Reading a nanobody interface on a nucleotidyl transferase domain

The surface our nanobody covers has two main parts: a helix where aromatic rings sit among charged side chains, and the strands beside it. It belongs to a bacterial polymerase nucleotidyl transferase domain-containing protein.

Here is the target: MSEQDRRILDQFTALVRERFQDARIWAFGSRARGNATWESDFDICIVLGQVDQETDRWIRDIAWEVGFENERVITTVVFDFDQFENGPMSESTLVANVLQEGVAS

And here is the starting binder: EVQLVESGGGVVQPGGSLRLSCAASGFPISDDDMYWYRQAAGIERELIASINYDGRIKYVKSVKGRFTISRDNSENTMYLQMNSLRAEDTGLYYCATYIYSPPSFRGYQHWGQGTLVTVSS

The predicted pose of the binder on its target:
Amino acid sequence: MSEQDRRILDQFTALVRERFQDARIWAFGSRARGNATWESDFDICIVLGQVDQETDRWIRDIAWEVGFENERVITTVVFDFDQFENGPMSESTLVANVLQEGVAS
Amino acid sequence: EVQLVESGGGVVQPGGSLRLSCAASGFPISDDDMYWYRQAAGIERELIASINYDGRIKYVKSVKGRFTISRDNSENTMYLQMNSLRAEDTGLYYCATYIYSPPSFRGYQHWGQGTLVTVSS
């Protein structure tokens, strides 16, 4: 992952952790692998203590702000801890990719 | 089915104005973040403006003060008013959105076909 993209990830994480200090956050996908193109989304996975529609929208607002300021399109996927570790998606290709090749912030 | 259709491009002189439209179908534009991009020949597509679901607006520095984004939720259409056009503004203009789908709320990007803007003396 590039140094610029790492700084963007860390900026995003700092904002999320103002409200959710225990948030676990990874970049994943092509930017984490280091094979991103200009068209590549900036994919970020966020795991929180509890997630509802308000929290998801709040996370998307941060992604919009940080993404625009840094000329990136940040896309997010949000789980609570139980969903991430034990839920239906815990065995998914997406979660496996996050754990195997994700860049933790 | 999500569709975005841009229109309003054309040929103008430097200093002129154009108004672009992005007609959306398959989703309410008020529910998602909407974006304008442009692509000049031989250059990467660049983000130029966005209006989020709350109606907050951002512009990149090169267009701020000259371009105005807006939307009409009743017509499900986003607009880009472009004033004080320059040769550098020549390019193919696209609108885009991300549609978030349960269960993971992952966003999927959707694009229009683009509308051509040519600024020439």
């Amino acid at each position: 992952m590039s140094e610029q993209d790492r700084r963007i990830l860390d900026q995003f994480t700092a904002l999320v952790r103002e409200r959710f200090q225990d948030a676990r956050i990874w970049a994943f996908g092509s930017r984490a692998r280091g094979n991103a193109t200009w068209e590549s989304d900036f994919d970020i996975c966020i795991v929180l203590g509890q997630v509802d529609q308000e929290t998801d929208r709040w996370i998307r607002d941060i992604a919009w702000e940080v993404g625009f300021e840094n000329e990136r399109v940040i896309t997010t996927v949000v789980f609570d801890f139980d969903q991430f570790e034990n839920g239906p998606m815990s065995e998914s290709t997406l979660v496996a990719n996050v754990l195997q090749e994700g860049v933790a912030s | 089915e999500v569709q975005l259709v841009e229109s309003g491009g054309g040929v103008v002189q430097p200093g002129g104005s154009l108004r672009l439209s992005c007609a959306a179908s398959g989703f309410p534009i008020s529910d998602d973040d909407m974006y304008w991009y442009r692509q000049a020949a031989g250059i990467e597509r660049e983000l130029i403006a966005s209006i989020n679901y709350d109606g907050r607006i951002k512009y990149v520095k090169s267009v701020k003060g000259r371009f105005t984004i807006s939307r009409d939720n009743s017509e499900n259409t986003m607009y880009l008013q472009m004033n004080s056009l320059r040769a550098e503004d020549t390019g193919l203009y696209y609108c885009a959105t991300y549609i978030y789908s349960p269960p993971s709320f992952r966003g999927y990007q959707h694009w229009g076909q683009g509308t051509l803007v040519t600024v020439s003396s």

Every structure and binding outcome here comes from computation, not experiment. Numbering runs sequentially along each chain, without an antibody scheme. Each design edits the best binder so far, the baseline, and is compared with it.

1. We begin in CDR3, with tyrosine in place of Phe105, which rests against the target's Asp56. If we apply this edit, predicted binding stays about flat. The tyrosine only grazes target residues 76 to 78 and Gln83, so its hydroxyl apparently adds little. We keep phenylalanine.

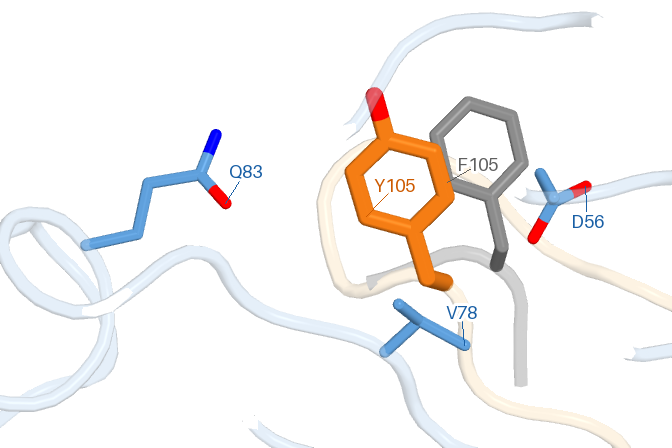
Tyrosine in place of Phe105, with the old side chain gray, the new one orange, and target Asp56, Val78 and Gln83 blue. These views use one predicted model apiece and draw its polar contacts as dashes; the description keeps to bonds found in a majority of the models.

2. Now take tyrosine in place of Lys58 and phenylalanine in place of Tyr100. The CDR2 lysine lies against target Trp64 and Phe68 and pairs with Glu65; the CDR3 tyrosine touches target Arg60. Introduced together, these edits are a large setback for predicted binding. No reliable pose emerges. Losing the salt bridge may matter, but we cannot separate the edits.

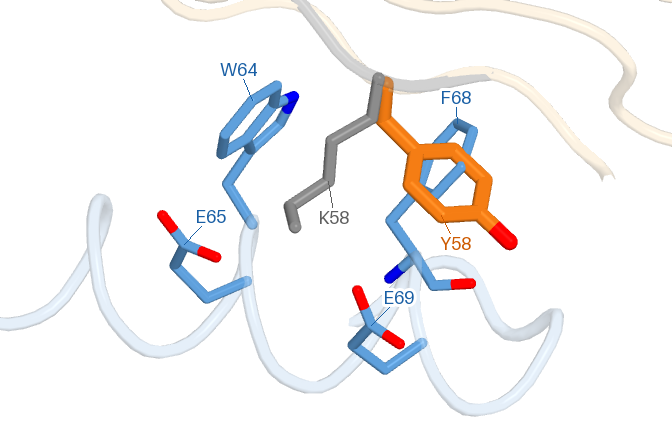
Tyrosine in place of Lys58, overlaid on the baseline pose, with target Trp64, Glu65, Phe68 and Glu69.

3. What about glutamate in place of Tyr100, that neighbor of target Arg60? Computed affinity turns out essentially unchanged. Glutamate makes no bridge to the arginine and merely brushes target Thr76. The ring seems dispensable, and the baseline stands.

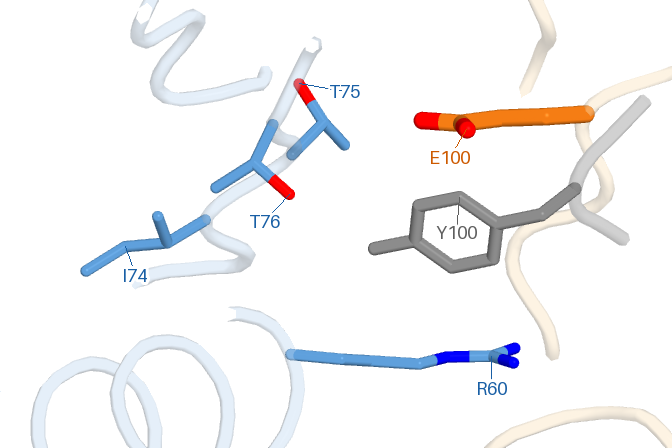
Glutamate in place of Tyr100, with target Arg60, Ile74, Thr75 and Thr76.

4. In CDR2, consider phenylalanine in place of Ser50, which hydrogen-bonds to target Trp64 and nestles against it and Phe68. The expected effect on affinity is strongly detrimental. The binder finds no dependable pose, plausibly because there is no room for another ring.

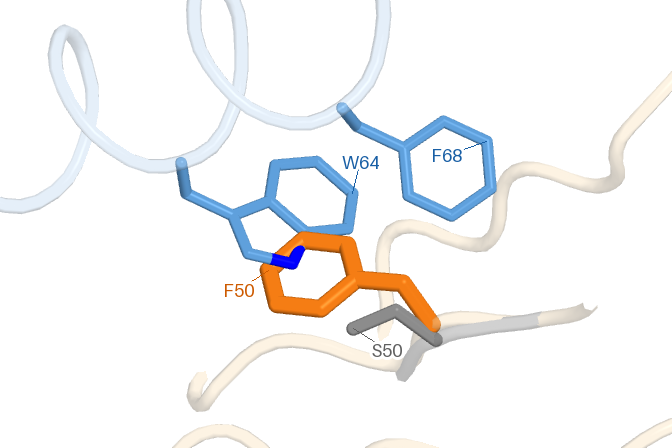
Phenylalanine in place of Ser50, overlaid on the baseline pose, with target Trp64 and Phe68.

5. This design has isoleucine in place of that same Ser50, plus tryptophan in place of Tyr98, a CDR3 residue that hydrogen-bonds to target Asp41 and touches Val73 and Thr75. The pair probably leaves the binder holding far less tightly, by prediction. The pose is uncertain. Crowding at position 50 would fit, though either edit removes a hydrogen-bonding hydroxyl.

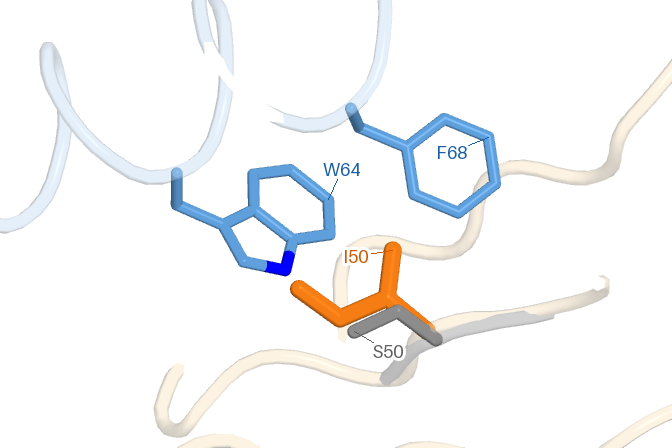
Isoleucine in place of Ser50, overlaid on the baseline pose, with target Trp64 and Phe68.

6. Next comes valine in place of Asn52, another CDR2 residue against target Trp64. Modeling suggests that the binder loses much of its affinity. With no trustworthy pose, we can only infer that this spot needs a polar group or dislikes branching beside the backbone.

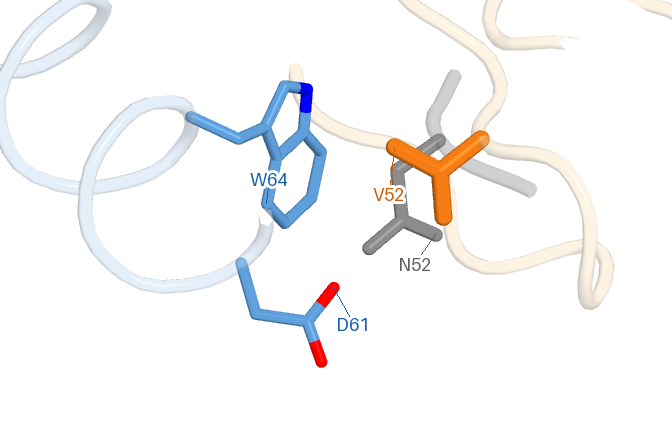
Valine in place of Asn52, with target Asp61 and Trp64.

7. Still in CDR2, we have arginine in place of Asp54, which sits near target Asp61, and threonine in place of Ile57, which skims target Trp64. If we apply both, predicted binding goes up. Arg54 forms a salt bridge with Asp61, while the binder's Arg56 gives up its own. Thr57 stays peripheral, so turning repulsion into attraction is the likely explanation, though it is not tested alone. Both edits enter the baseline.

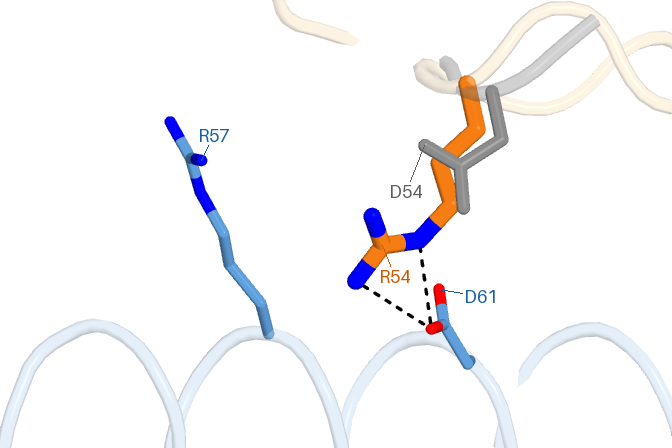
Arginine in place of Asp54, with target Arg57 and Asp61.

8. On this baseline we revisit tyrosine in place of Phe105, whose ring now lies on target Val77 and Met89. Introduced here, it is roughly neutral for modeled binding. Tyrosine keeps both contacts, suggesting that either ring serves. Phenylalanine stays.

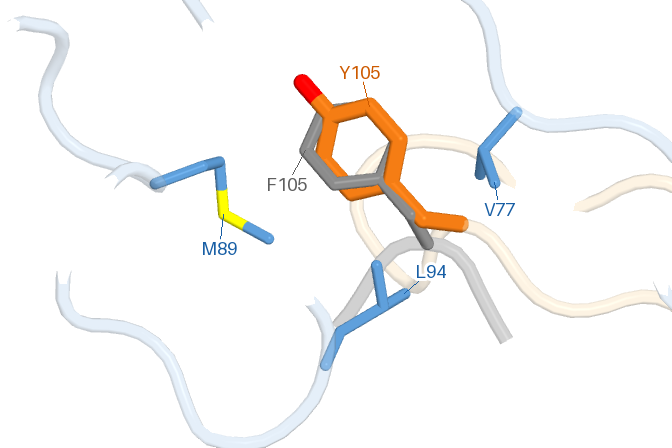
Tyrosine in place of Phe105, with target Val77, Met89 and Leu94.

9. Take tyrosine in place of Asp31, a CDR1 residue whose backbone hydrogen-bonds to target Arg60, with valine in place of Asn52 beside target Trp64. Predicted affinity turns out far lower, with no convincing pose. Valine did this alone earlier, so we learn little about the tyrosine.

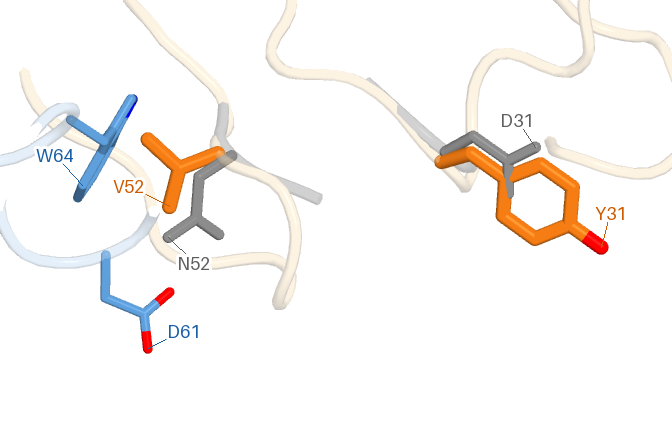
Valine in place of Asn52 and tyrosine in place of Asp31, overlaid on the baseline pose, with target Asp61 and Trp64.

10. Now we have serine in place of Asp32 in CDR1, and leucine in place of Gln109 in CDR3. The aspartate pairs with target Arg60; the glutamine hardly reaches target Glu39, Asp41 and Val73. The expected effect on affinity is beneficial. Ser32 gives up the salt bridge, but Leu109 settles against Val73, and the binder's Lys58 gains a bridge to target Glu69. Hydrophobic contact may contribute, although this pair cannot assign credit. We carry both forward.

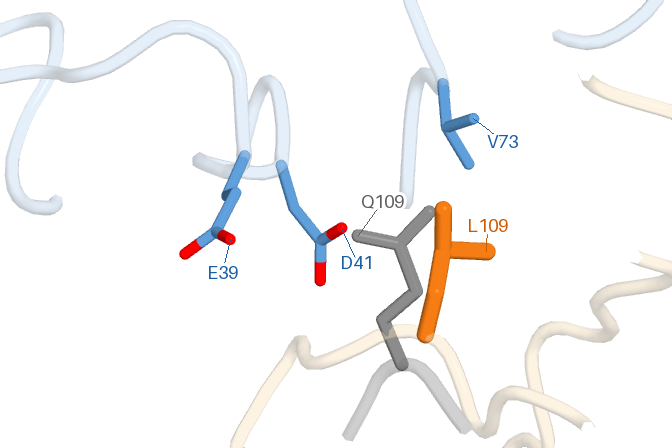
Leucine in place of Gln109, with target Glu39, Asp41 and Val73.

11. Consider asparagine in place of Ser104, a CDR3 residue with no consistent target contact. The prediction is that this probably leaves the binder holding more tightly. Asn104 makes a backbone-to-backbone hydrogen bond with target Val78 and leans on Phe79, while the binder's Pro103 meets target Val51 and Asp56. The loop seems better seated along the strand, outweighing lost polar contacts with target Arg60 and Glu69. This becomes the baseline.

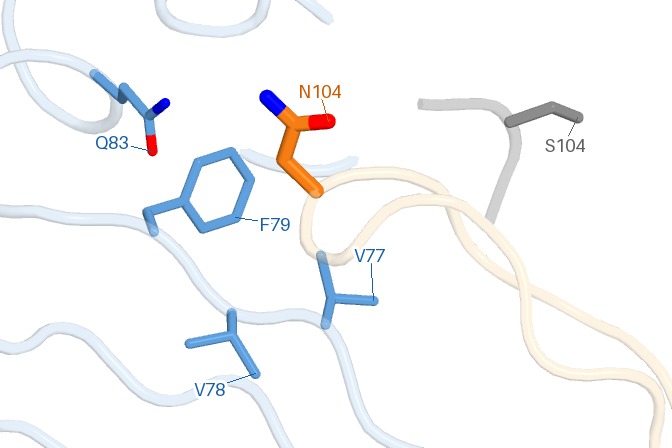
Asparagine in place of Ser104, the old binder overlaid on the new pose, with target Val77, Val78, Phe79 and Gln83.

12. This design puts glutamate in place of Tyr53 and phenylalanine in place of Arg106. The CDR2 tyrosine touches target Arg57 and Arg60 and hydrogen-bonds to Asp61; the CDR3 arginine lies on target Phe28 and pairs with Asp43. Modeling suggests a large loss of affinity, and the pose is unresolved. Each edit takes a partner from a target aspartate, so either could be responsible.

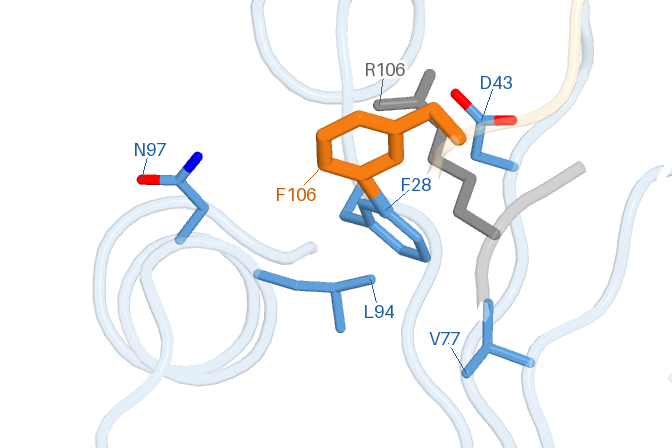
Phenylalanine in place of Arg106, with target Phe28, Asp43, Val77, Leu94 and Asn97.

13. Back in CDR2, take tryptophan in place of Ser50 and methionine in place of Asn52, both neighbors of target Trp64. If we apply these, predicted binding drops sharply. No credible pose remains. Bulk at position 50 is again a suspect, though methionine also lacks asparagine's polar amide.

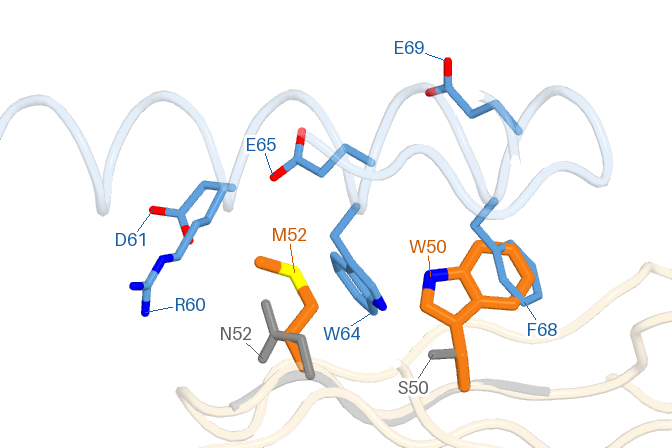
Tryptophan in place of Ser50 and methionine in place of Asn52, overlaid on the baseline pose, with target Arg60, Asp61, Trp64 and Phe68.

14. What about glutamine in place of Leu109, which rests on target Val73? Introduced alone, this reversal is a setback for predicted binding. Glutamine only skims Val73 and the nearby target acids, and the binder's Tyr35 loses Val73 too. That isolates position 109 and suggests that a nonpolar side chain suits this valine better.

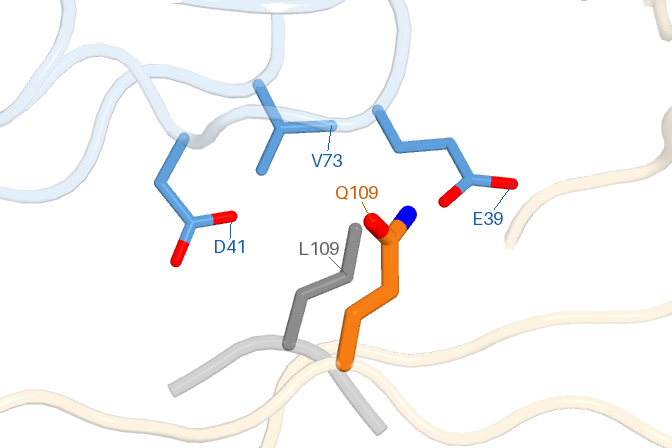
Glutamine in place of Leu109, with target Glu39, Asp41 and Val73.

15. Now take phenylalanine in place of Lys58, which spans target Trp64, Glu65 and Phe68, and asparagine in place of Tyr100, beside target Arg60. Computed affinity turns out far lower. The binder shifts: Phe58 meets target Trp64, Glu71 and Val73, Asn100 hydrogen-bonds to target Asp56, and Ser50 loses its bond to Trp64. Since position 100 tolerated glutamate earlier, the lysine edit is the likelier cause, though unproven.

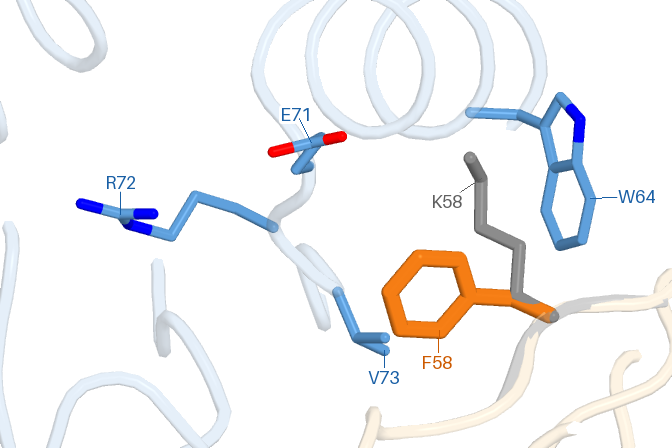
Phenylalanine in place of Lys58, the old binder overlaid on the new pose, with target Trp64, Glu71, Arg72 and Val73.

16. Here we have glutamate in place of Arg54, the partner of target Asp61, and phenylalanine in place of Tyr100, against target Arg60. The expected effect on affinity is detrimental. Glu54 brings like charges together, Phe100 scarcely reaches target Thr76, and the binder's Pro103 loses its backbone bond to target Val78. Repulsion would fit what we saw with aspartate, but phenylalanine may contribute.

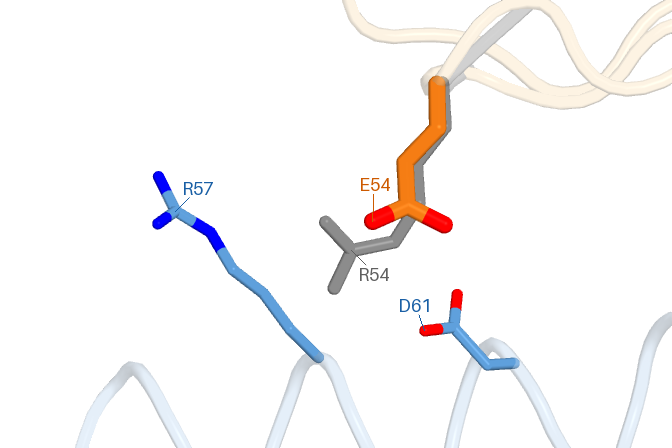
Glutamate in place of Arg54, with target Arg57 and Asp61.

17. Consider tyrosine in place of Asn52 and tryptophan in place of Arg56. Both CDR2 residues touch target Trp64, and the arginine pairs with target Glu65. As modeled, the binder probably holds about as tightly. Both new rings contact target Asp61 and Trp64, and Tyr52 hydrogen-bonds to Asp61 and the helix backbone. These gains may offset the lost salt bridge and the lost bond from binder Tyr53 to Asp61. So position 52 can accept bulk, at least in this pairing. The baseline stands.

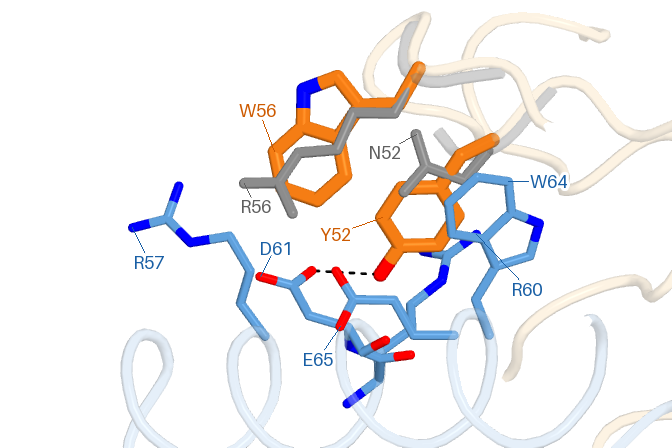
Tyrosine in place of Asn52 and tryptophan in place of Arg56, with target Arg57, Arg60, Asp61, Trp64 and Glu65.

The best overall is design 11, carrying Ser32, Arg54, Thr57, Asn104 and Leu109. Its predicted binding is far better than the start's, and its interface is modeled with confidence.

Here is its sequence: EVQLVESGGGVVQPGGSLRLSCAASGFPISDSDMYWYRQAAGIERELIASINYRGRTKYVKSVKGRFTISRDNSENTMYLQMNSLRAEDTGLYYCATYIYSPPNFRGYLHWGQGTLVTVSS

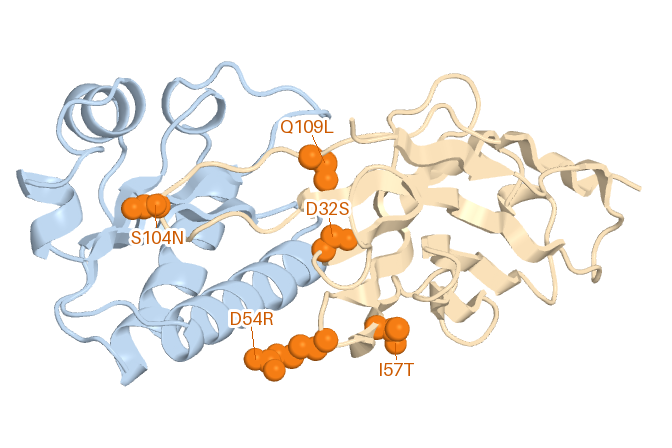
The whole final complex, target pale blue and binder pale orange, with side chains that differ from the start as orange spheres.

So what does this target want? Along its helix, the predictions favor a CDR2 fitted closely around target Trp64 and Phe68, with a small serine at 50 and a side chain capable of hydrogen bonding at 52. They favor Tyr53 and a positive Arg54 facing target Asp61, and Lys58 beside target Glu65.

Along the strands, they favor a CDR3 with Asn104 against target Val78 and Phe79, and a hydrophobic Leu109 on nearby target Val73. The binder's Tyr98 and Arg106 also make contacts, though neither is tested alone. Position 100 looks more forgiving, and 105 accepts either ring tried.

They disfavor valine at 52 and larger side chains at 50 and, on the evidence of paired edits, an acid at 54 or an aromatic ring at 58.